# Nanobody substitutions against a TACK group aspartyl protease

Target, an aspartyl protease from the TACK group: MGYVRVKGFVGSPEKVRVEEVDFLVDMGAYYTVLPPELTEDLAIRPMARAELLTADKRKVEAYLSYAYIKIGERDGILPVAIMEAPEPCSV

Starting nanobody (VHH), numbered sequentially along the chain: QVQLVQSGGGLVQAGGSLRLSCAASVRNPIVLIMGWYRQAPGKQRELVADIKRRGRTNYADSGKGRFTISRDNAKNTVYLQMNRLKPEDTAVYYCHARLLSIDGEDAWGQGTQVTVSS

Here is the predicted structure of the unmutated complex.
């Protein structure tokens, strides 16, 4: 459980809207996770449904998509999971 | 799958107030935006106000300064407080919800009549 907080940017793949956020960087995560309200604000559209397992073996429903993400000097279009979360979480 | 149940509305004299309520079932999917539309006879349905999960609001000009939208996320309920009502506010008011879904699914309430007499 290596957690660190880092400022970064998140947006739609087309960069229609881009917003600075505080990411929780979780080295044990399977997906970069964005809260649903953030994705709606940024026009990040759900593209597929998925059922994911959390670390405690609970099943959660999520949507999969792509988002523009920049942390430090590195940026790109990355796959993301859209699901209830208190904050964005990067892998 | 999401059902929107409205309450409130009715007849009120000009200058009066009404509070509309709309509750959504809380299963899946997640409700992203809730709001109110209205339709007067012979007119198109028009936005009155909406509110996002984080509380960001959007108001149409017709009710700006007189109407207040609010949302209780724990109850999945949206409220519209309408003050200083005018006869031109007379319409059927519809609750609306935008759902988290691939197809951009929407849900609509049954409508409630608001009538403002002079």
């Amino acid at each position: 459980m290596g957690y660190v907080r880092v400022k970064g940017f998140v947006g739609s793949p087309e960069k229609v809207r881009v917003e600075e956020v505080d990411f929780l960087v979780d080295m044990g995560a399977y997906y970069t996770v964005l809260p649903p309200e953030l994705t709606e604000d940024l026009a990040i559209r759900p593209m597929a449904r998925a059922e994911l397992l959390t670390a405690d073996k609970r099943k959660v429903e999520a949507y999969l998509s792509y988002a523009y993400i920049k942390i430090g000097e590195r940026d790109g279009i990355l796959p993301v999971a859209i699901m209830e979360a208190p904050e964005p979480c990067s892998v | 799958q999401v059902q929107l149940v409205q309450s409130g509305g009715g007849l009120v004299q000009a200058g009066g107030s009404l509070r509309l309520s709309c509750a959504a079932s809380v299963r899946n999917p997640i409700v992203l935006i809730m709001g109110w539309y209205r339709q007067a006879p012979g007119k198109q349905r028009e936005l009155v106000a909406d509110i996002k999960r984080r509380g960001r609001t959007n108001y149409a000009d017709s009710g700006k300064g007189r109407f207040t939208i609010s949302r209780d996320n724990a109850k999945n309920t949206v409220y519209l407080q309408m003050n200083r009502l005018k006869p031109e506010d007379t319409a059927v008011y519809y609750c609306h919800a935008r759902l988290l879904s691939i197809d951009g699914e929407d849900a609509w309430g049954q409508g409630t009549q608001v009538t403002v007499s002079s």

All structures and binding effects described here come from computation rather than measurement.

## CDR2 and the acidic helix

Design 1 applies p.Lys52Gly to the starting nanobody, removing a CDR2 lysine that forms a salt bridge with Asp41 in the target's helix. Predicted binding is stronger, and this design becomes the reference. Gly52 makes no lasting contact, but the binder's Arg54 gains a salt bridge to target Glu19 and settles against Leu38 and Asp41. Removing the lysine may give the arginine room, or relieve repulsion between the two positive side chains.

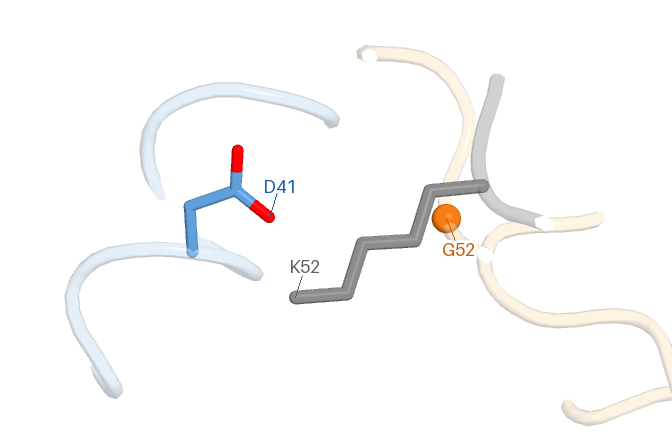
The p.Lys52Gly substitution beside target Asp41, with the old side chain gray, the new one orange and target residues blue, as in all close-ups. Only one of the repeated predictions is pictured each time, with dashes for its possible hydrogen bonds; the discussion ignores those that don't recur across predictions.

Design 2 is p.Arg54Trp + p.Ile102Phe. In the reference, Arg54 pairs with target Glu19 and Asp41 and lies along Glu37 and Leu38, while Ile102 in CDR3 rests on target Met47, Ala48 and Tyr63. The modelled interaction gets much weaker, and no reliable binding pose emerges. Tryptophan cannot replace the arginine's charge, and phenylalanine may be too bulky, but their effects cannot be separated.

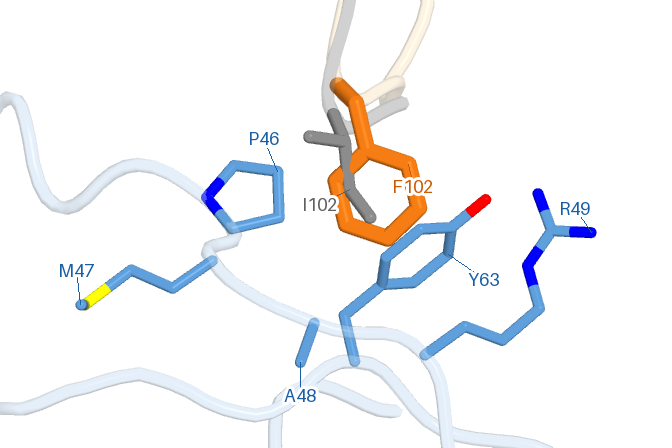
The p.Ile102Phe substitution with target Pro46, Met47, Ala48, Arg49 and Tyr63.

Design 3 changes the same Glu19- and Asp41-binding arginine on its own, with p.Arg54His. Predicted affinity falls sharply. The nanobody can no longer be placed with confidence, so altering this position is enough to undermine the model. Histidine is shorter and mostly uncharged at neutral pH, which probably leaves it unable to span the target's carboxylates.

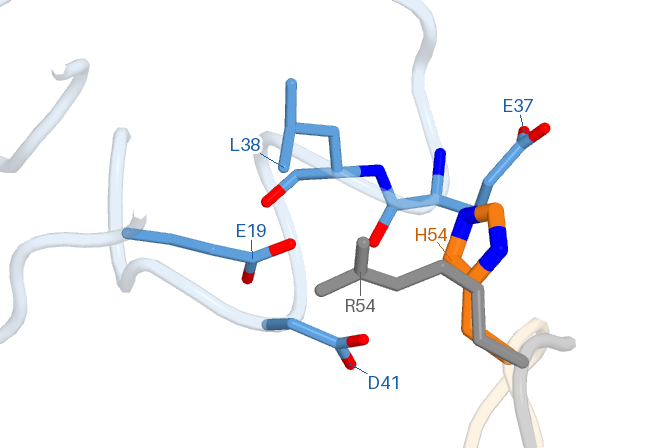
The p.Arg54His variant laid onto the earlier design's pose, with target Glu19, Glu37, Leu38 and Asp41.

## CDR1 at Pro36 and Glu40

Design 4, p.Ile33Val, shortens a CDR1 side chain that leans on target Glu40. Computed binding goes up, making this the new reference. Valine keeps the same contact with one carbon fewer. It may fit more comfortably, although the contacts themselves do not explain the gain.

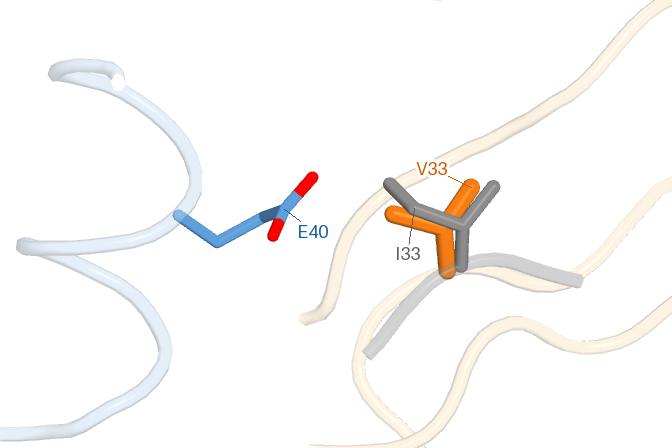
The p.Ile33Val substitution next to target Glu40.

Next door, binder Leu32 covers target Pro36 and Glu40, and design 5 replaces it through p.Leu32Gln. The predicted effect is negative. Glutamine stays against Glu40 and hydrogen bonds to the Pro36 backbone, but gives up the packing against that proline. The new bond probably does not repay the lost nonpolar contact, since a polar group must shed water to form it.

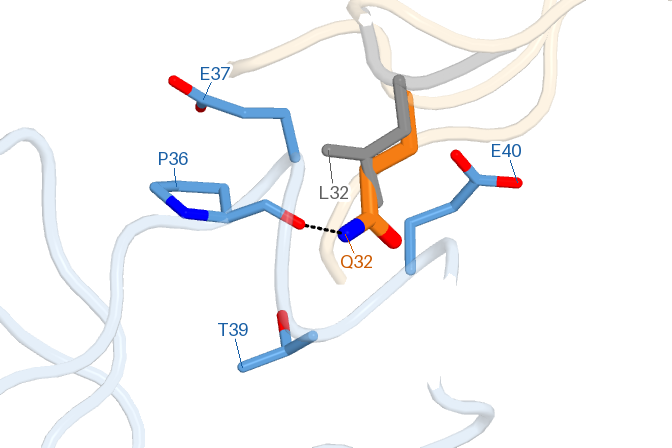
The p.Leu32Gln substitution with target Pro36, Glu37, Thr39 and Glu40.

Design 6 combines p.Leu32Gln + p.Ile102Val. The leucine sits on target Pro36 and Glu40, and the isoleucine now reaches target Arg49 as well as Met47, Ala48 and Tyr63. Predicted binding is weaker than the reference's. Gln32 again trades Pro36 packing for a backbone hydrogen bond, and Val102 loses only the Arg49 contact. Since glutamine is unfavorable here by itself, this result says little about the valine.

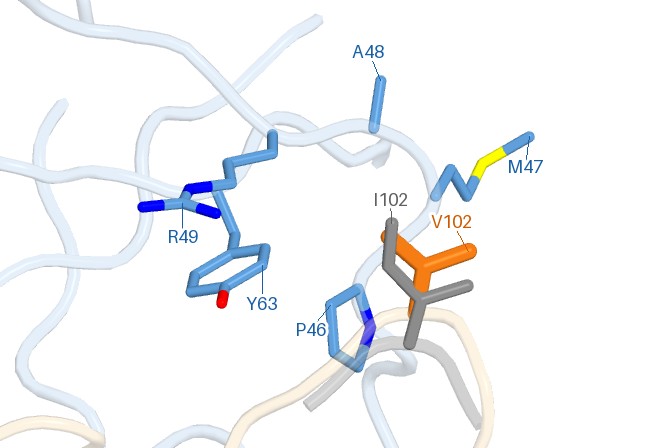
The p.Ile102Val substitution with target Met47, Ala48, Arg49 and Tyr63.

## The salt bridges and their neighbors

Design 7, p.Arg54Phe + p.Arg98Leu, replaces the arginine paired with target Glu19 and Asp41, along with a CDR3 arginine that forms a salt bridge to target Glu40. Computed binding goes down steeply, and the model offers no trustworthy pose. Both replacements are hydrophobic and would leave acidic groups without partners. The change at position 54 could account for the loss alone.

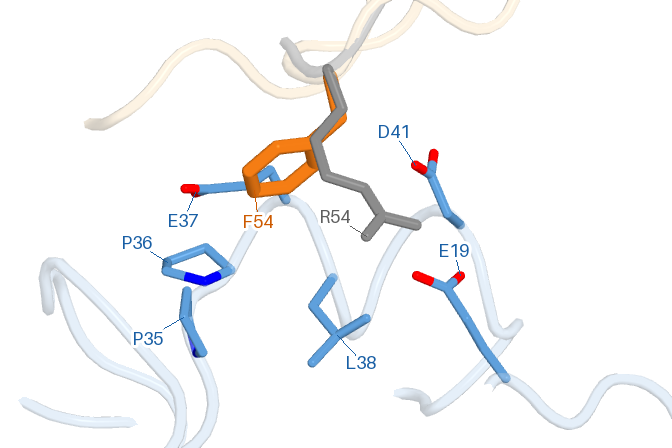
The p.Arg54Phe variant superimposed on the earlier design's pose, with target Glu19, Glu37, Leu38 and Asp41.

In design 8, p.Leu32Phe + p.Arg98Tyr puts aromatic rings in place of the leucine on target Pro36 and Glu40 and the arginine paired with Glu40. The predicted effect is strongly negative. How the chains meet becomes uncertain, even though Arg54 is retained. Crowding around Glu40 and loss of its salt bridge are both plausible causes.

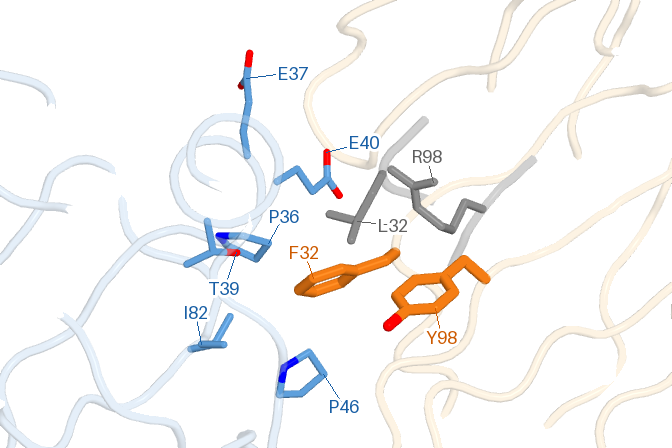
The p.Leu32Phe + p.Arg98Tyr pair with target Pro36, Glu40, Pro46 and Ile82.

Design 9 carries p.Arg54Pro + p.Ser101Thr. The arginine links target Glu19 and Asp41, whereas the CDR3 serine only grazes target Pro46 and Tyr63. Predicted affinity falls a long way, with no dependable arrangement of the complex. Proline removes the charge and constrains the CDR2 backbone, making it the likelier cause, though the threonine is not tested separately.

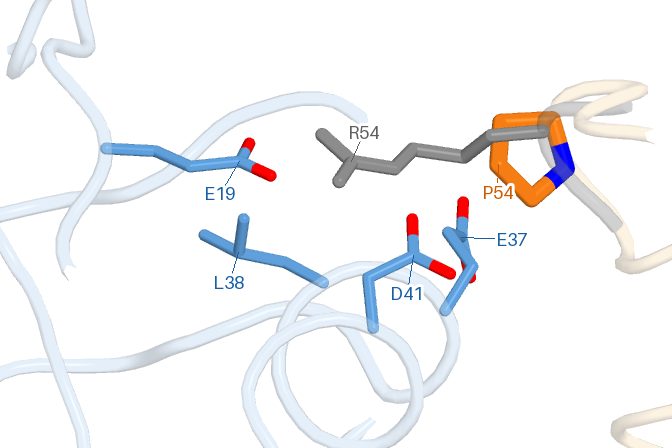
The p.Arg54Pro substitution with target Glu19, Glu37, Leu38 and Asp41.

Design 10 is p.Ile30Leu + p.Arg54Gln, changing a CDR1 isoleucine that touches target Pro36 and Glu84, and the arginine between target Glu19 and Asp41. The modelled interaction gets far weaker, and the pose is unresolved. Glutamine can donate hydrogen bonds but lacks arginine's charge and reach, a shortfall consistent with the other replacements at position 54. The leucine's contribution is unknown.

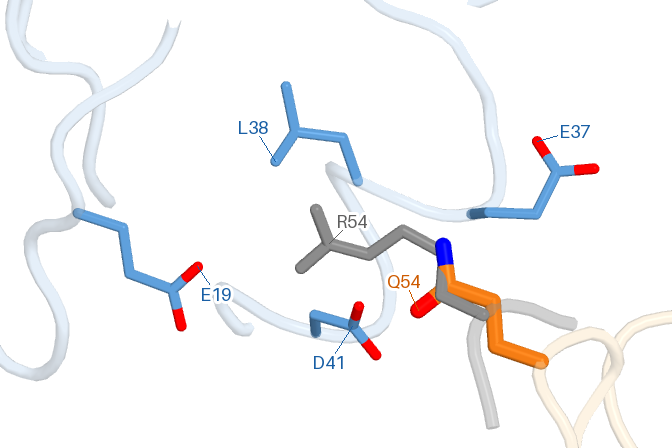
The p.Arg54Gln substitution among target Glu19, Glu37, Leu38 and Asp41.

Design 11 makes the chemically conservative pair p.Leu32Ile + p.Arg53Lys. Leu32 lies against target Pro36 and Glu40, and Arg53 in CDR2 forms salt bridges with target Glu37 and Glu84. Predicted binding is much weaker. Lys53 keeps the Glu84 bridge and still touches Glu37, but no longer pairs with its charge. Ile32 retains only Glu40, and binder Ile30 also loses Pro36. Lysine's smaller charged group and isoleucine's different branching may both matter, suggesting that shape counts alongside charge and hydrophobicity.

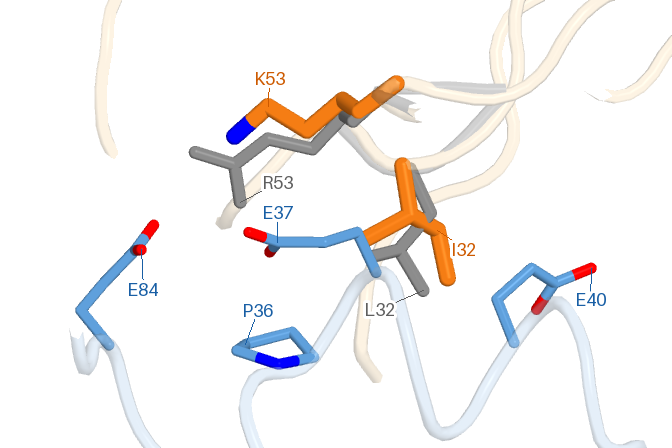
The p.Leu32Ile + p.Arg53Lys pair with target Pro36, Glu37, Glu40 and Glu84.

## CDR3, position 32 and the interface rim

Design 12 introduces p.Ile102Val + p.Glu105Asp in CDR3. The isoleucine contacts target Met47, Ala48, Arg49 and Tyr63, while the glutamate has no persistent partner on the target. Predicted affinity rises, and both substitutions enter the reference. Val102 keeps Met47, Ala48 and Tyr63 but not Arg49, and Asp105 stays out of contact. No new interaction explains the gain, and neither substitution can take sole credit.

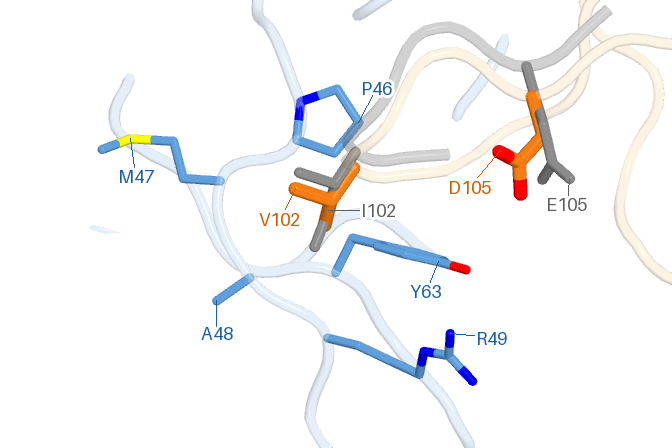
The p.Ile102Val + p.Glu105Asp pair with target Met47, Ala48, Arg49 and Tyr63.

Design 13 tests p.Leu32Gln on this updated reference, where the leucine still rests on target Pro36 and Glu40. Computed binding goes down. As before, glutamine keeps Glu40 and bonds to the Pro36 backbone without packing against the proline, so the same unfavorable exchange seems to apply.

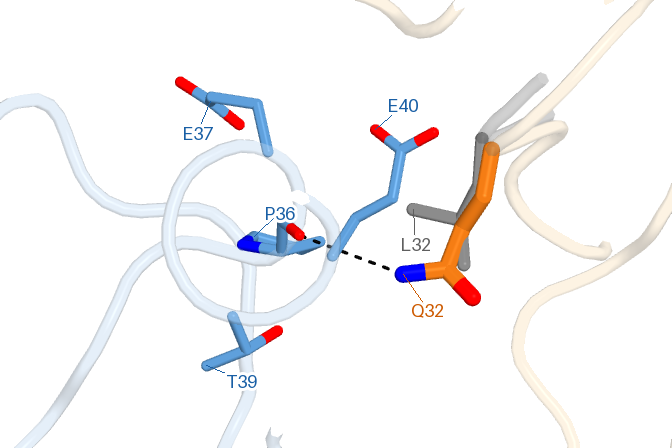
The p.Leu32Gln substitution near target Pro36, Glu37, Thr39 and Glu40.

Design 14, p.Asn58Asp, adds a negative charge at a CDR2 position that makes no stable target contact. Predicted binding is essentially unchanged, and the reference stays as it is. Aspartate makes no contact either and is probably too distant from the target's acidic residues to be repelled appreciably.

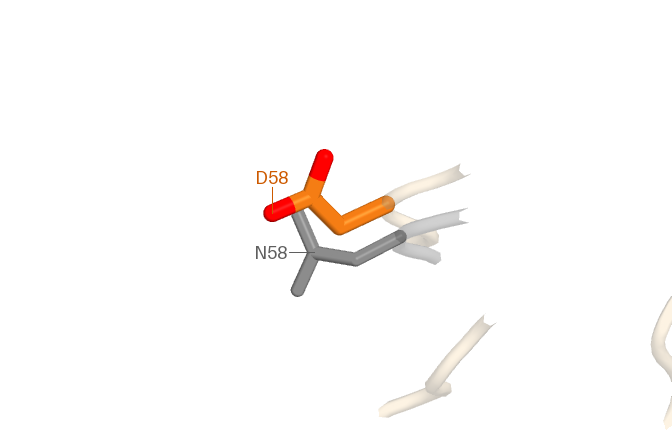
The p.Asn58Asp substitution, with no target residue close enough to be drawn.

Design 15 applies p.Arg54His to the current reference, whose arginine still pairs with target Glu19 and Asp41 and lies along Glu37 and Leu38. The modelled interaction gets much weaker. Once more there is no credible pose, suggesting that the intervening gains do not reduce the need for a long, positive side chain here.

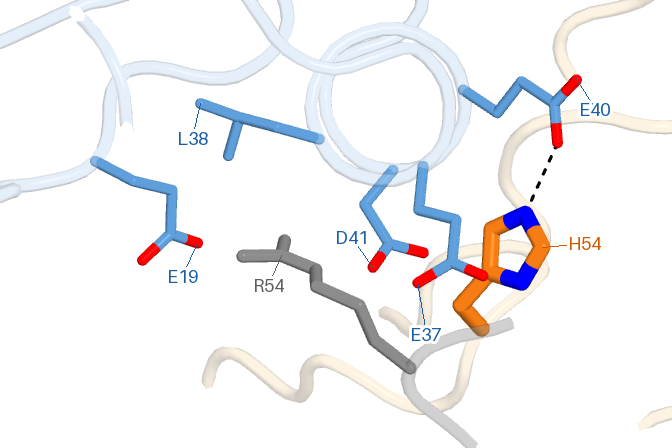
The p.Arg54His substitution with target Glu19, Glu37, Leu38, Glu40 and Asp41.

Design 16 joins p.Leu32Gln + p.Asn58Asp, changing the leucine on target Pro36 and Glu40 and the asparagine outside the contact area. The predicted effect is negative. Gln32 makes its backbone hydrogen bond and touches Glu40 but loses the Pro36 packing, while Asp58 remains unengaged. Given the separate results for these substitutions, glutamine is the likely source of the loss.

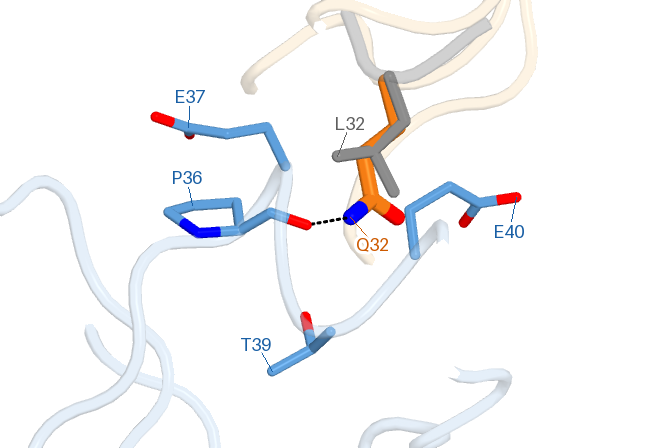
The p.Leu32Gln substitution shown against target Pro36, Glu37, Thr39 and Glu40.

Design 17 is p.Leu32Gln + p.Asp106Thr. Leu32 again starts on target Pro36 and Glu40, and Asp106 in CDR3 has no sustained target contact. Computed binding goes up, and the pair is carried forward as the reference. This time Gln32 hydrogen bonds to the Pro36 backbone while also packing against both Pro36 and Glu40. Thr106 remains out of contact, yet it is the only difference from design 13. It may shift the loops or ease repulsion from the acidic target. Whether it would help with leucine retained is untested.

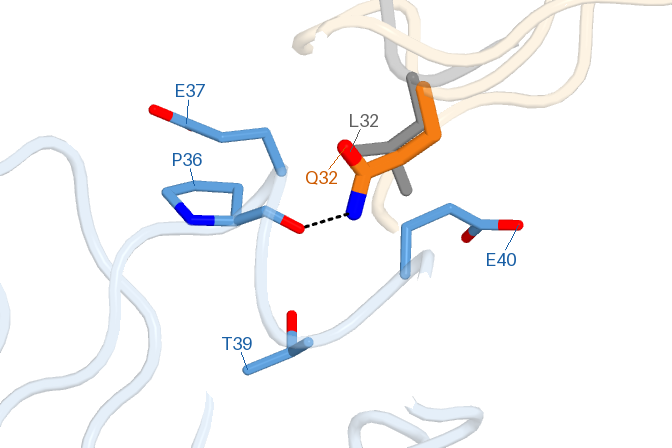
The p.Leu32Gln substitution alongside target Pro36, Glu37, Thr39 and Glu40.

## CDR1 and the Tyr63 patch

Design 18, p.Val33Thr + p.Val102Ile, changes the valine against target Glu40 and the valine on target Met47, Ala48 and Tyr63. Predicted affinity falls. Thr33 hydrogen bonds to Glu40 through its side chain and backbone, and Ile102 keeps the valine's partners, but binder Gln32 loses its packing on Pro36. That loss echoes the other glutamine designs with weaker predicted binding and may outweigh the new bonds, although the responsible substitution is not isolated.

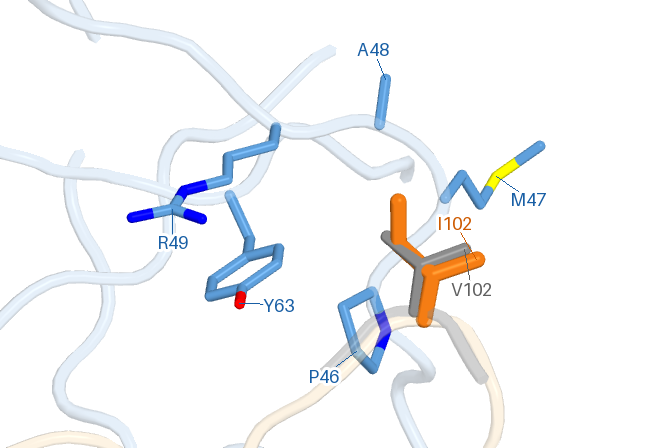
The p.Val102Ile substitution with target Pro46, Met47, Ala48, Arg49 and Tyr63.

Design 19 makes p.Asn28Gly in CDR1, removing a side chain with no regular target partner. Computed binding stays about level, so the substitution is not adopted. Glycine forms no lasting contact either, and the asparagine appears to contribute little.

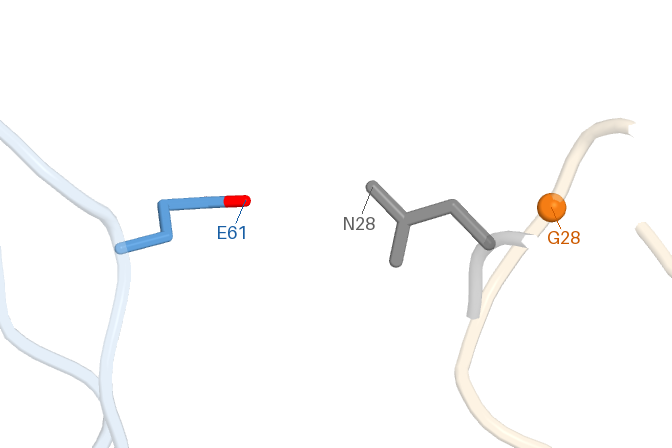
The p.Asn28Gly substitution with target Glu61.

## The resulting complex

The best overall is design 17, which carries p.Leu32Gln + p.Ile33Val + p.Lys52Gly + p.Ile102Val + p.Glu105Asp + p.Asp106Thr. Its predicted binding is much stronger than the starting nanobody's, and its interface is modelled with confidence.

Final sequence: QVQLVQSGGGLVQAGGSLRLSCAASVRNPIVQVMGWYRQAPGKQRELVADIGRRGRTNYADSGKGRFTISRDNAKNTVYLQMNRLKPEDTAVYYCHARLLSVDGDTAWGQGTQVTVSS

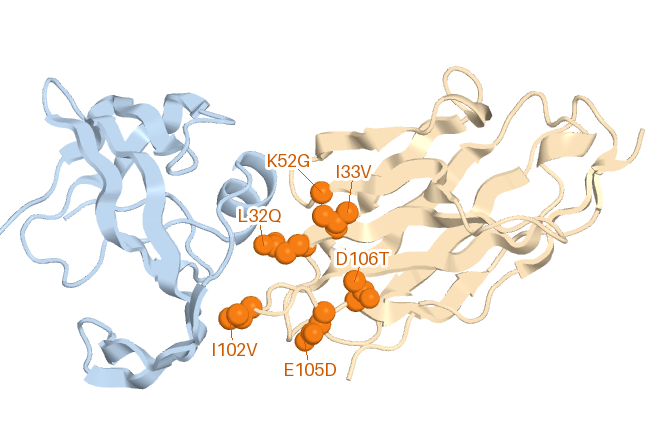
The whole final complex, with the target pale blue, the binder pale orange and side chains that differ from the start as orange spheres.

## What the target wants from a binder

The predictions favor arginines facing the target's acidic helix and nearby carboxylates. Binder Arg54, paired with Glu19 and Asp41, has the clearest support, since every design replacing it loses a dependable pose. Arg53 serves target Glu37 and Glu84, and Arg98 serves Glu40. Both appear worth keeping, though they are only changed in combinations. Extra positive charge is not automatically helpful: glycine is favored over lysine at binder position 52, and binder Arg56 ends up touching target Asp41 but close to the like-charged Arg17.

Around target Pro36, the models favor close packing from binder Ile30, Leu100 and position 32. Leucine suits position 32, while glutamine is favored only alongside Thr106, in the design where it preserves that packing. Valine is preferred to isoleucine at position 33, against target Glu40. In CDR3, Leu100 also covers target Pro46, Tyr63 and Ile82 and makes a backbone hydrogen bond to Tyr63, while a compact aliphatic residue at position 102 fits Met47, Ala48 and Tyr63. Binder positions 28 and 58 tolerate the changes tried.

The predictions argue against neutralizing the salt-bridging arginines, assuming that lysine can stand in for them, or accepting a new hydrogen bond at the expense of packing on Pro36. Aromatic replacements also appear only in designs with much weaker predicted binding, though always together with the loss of an arginine.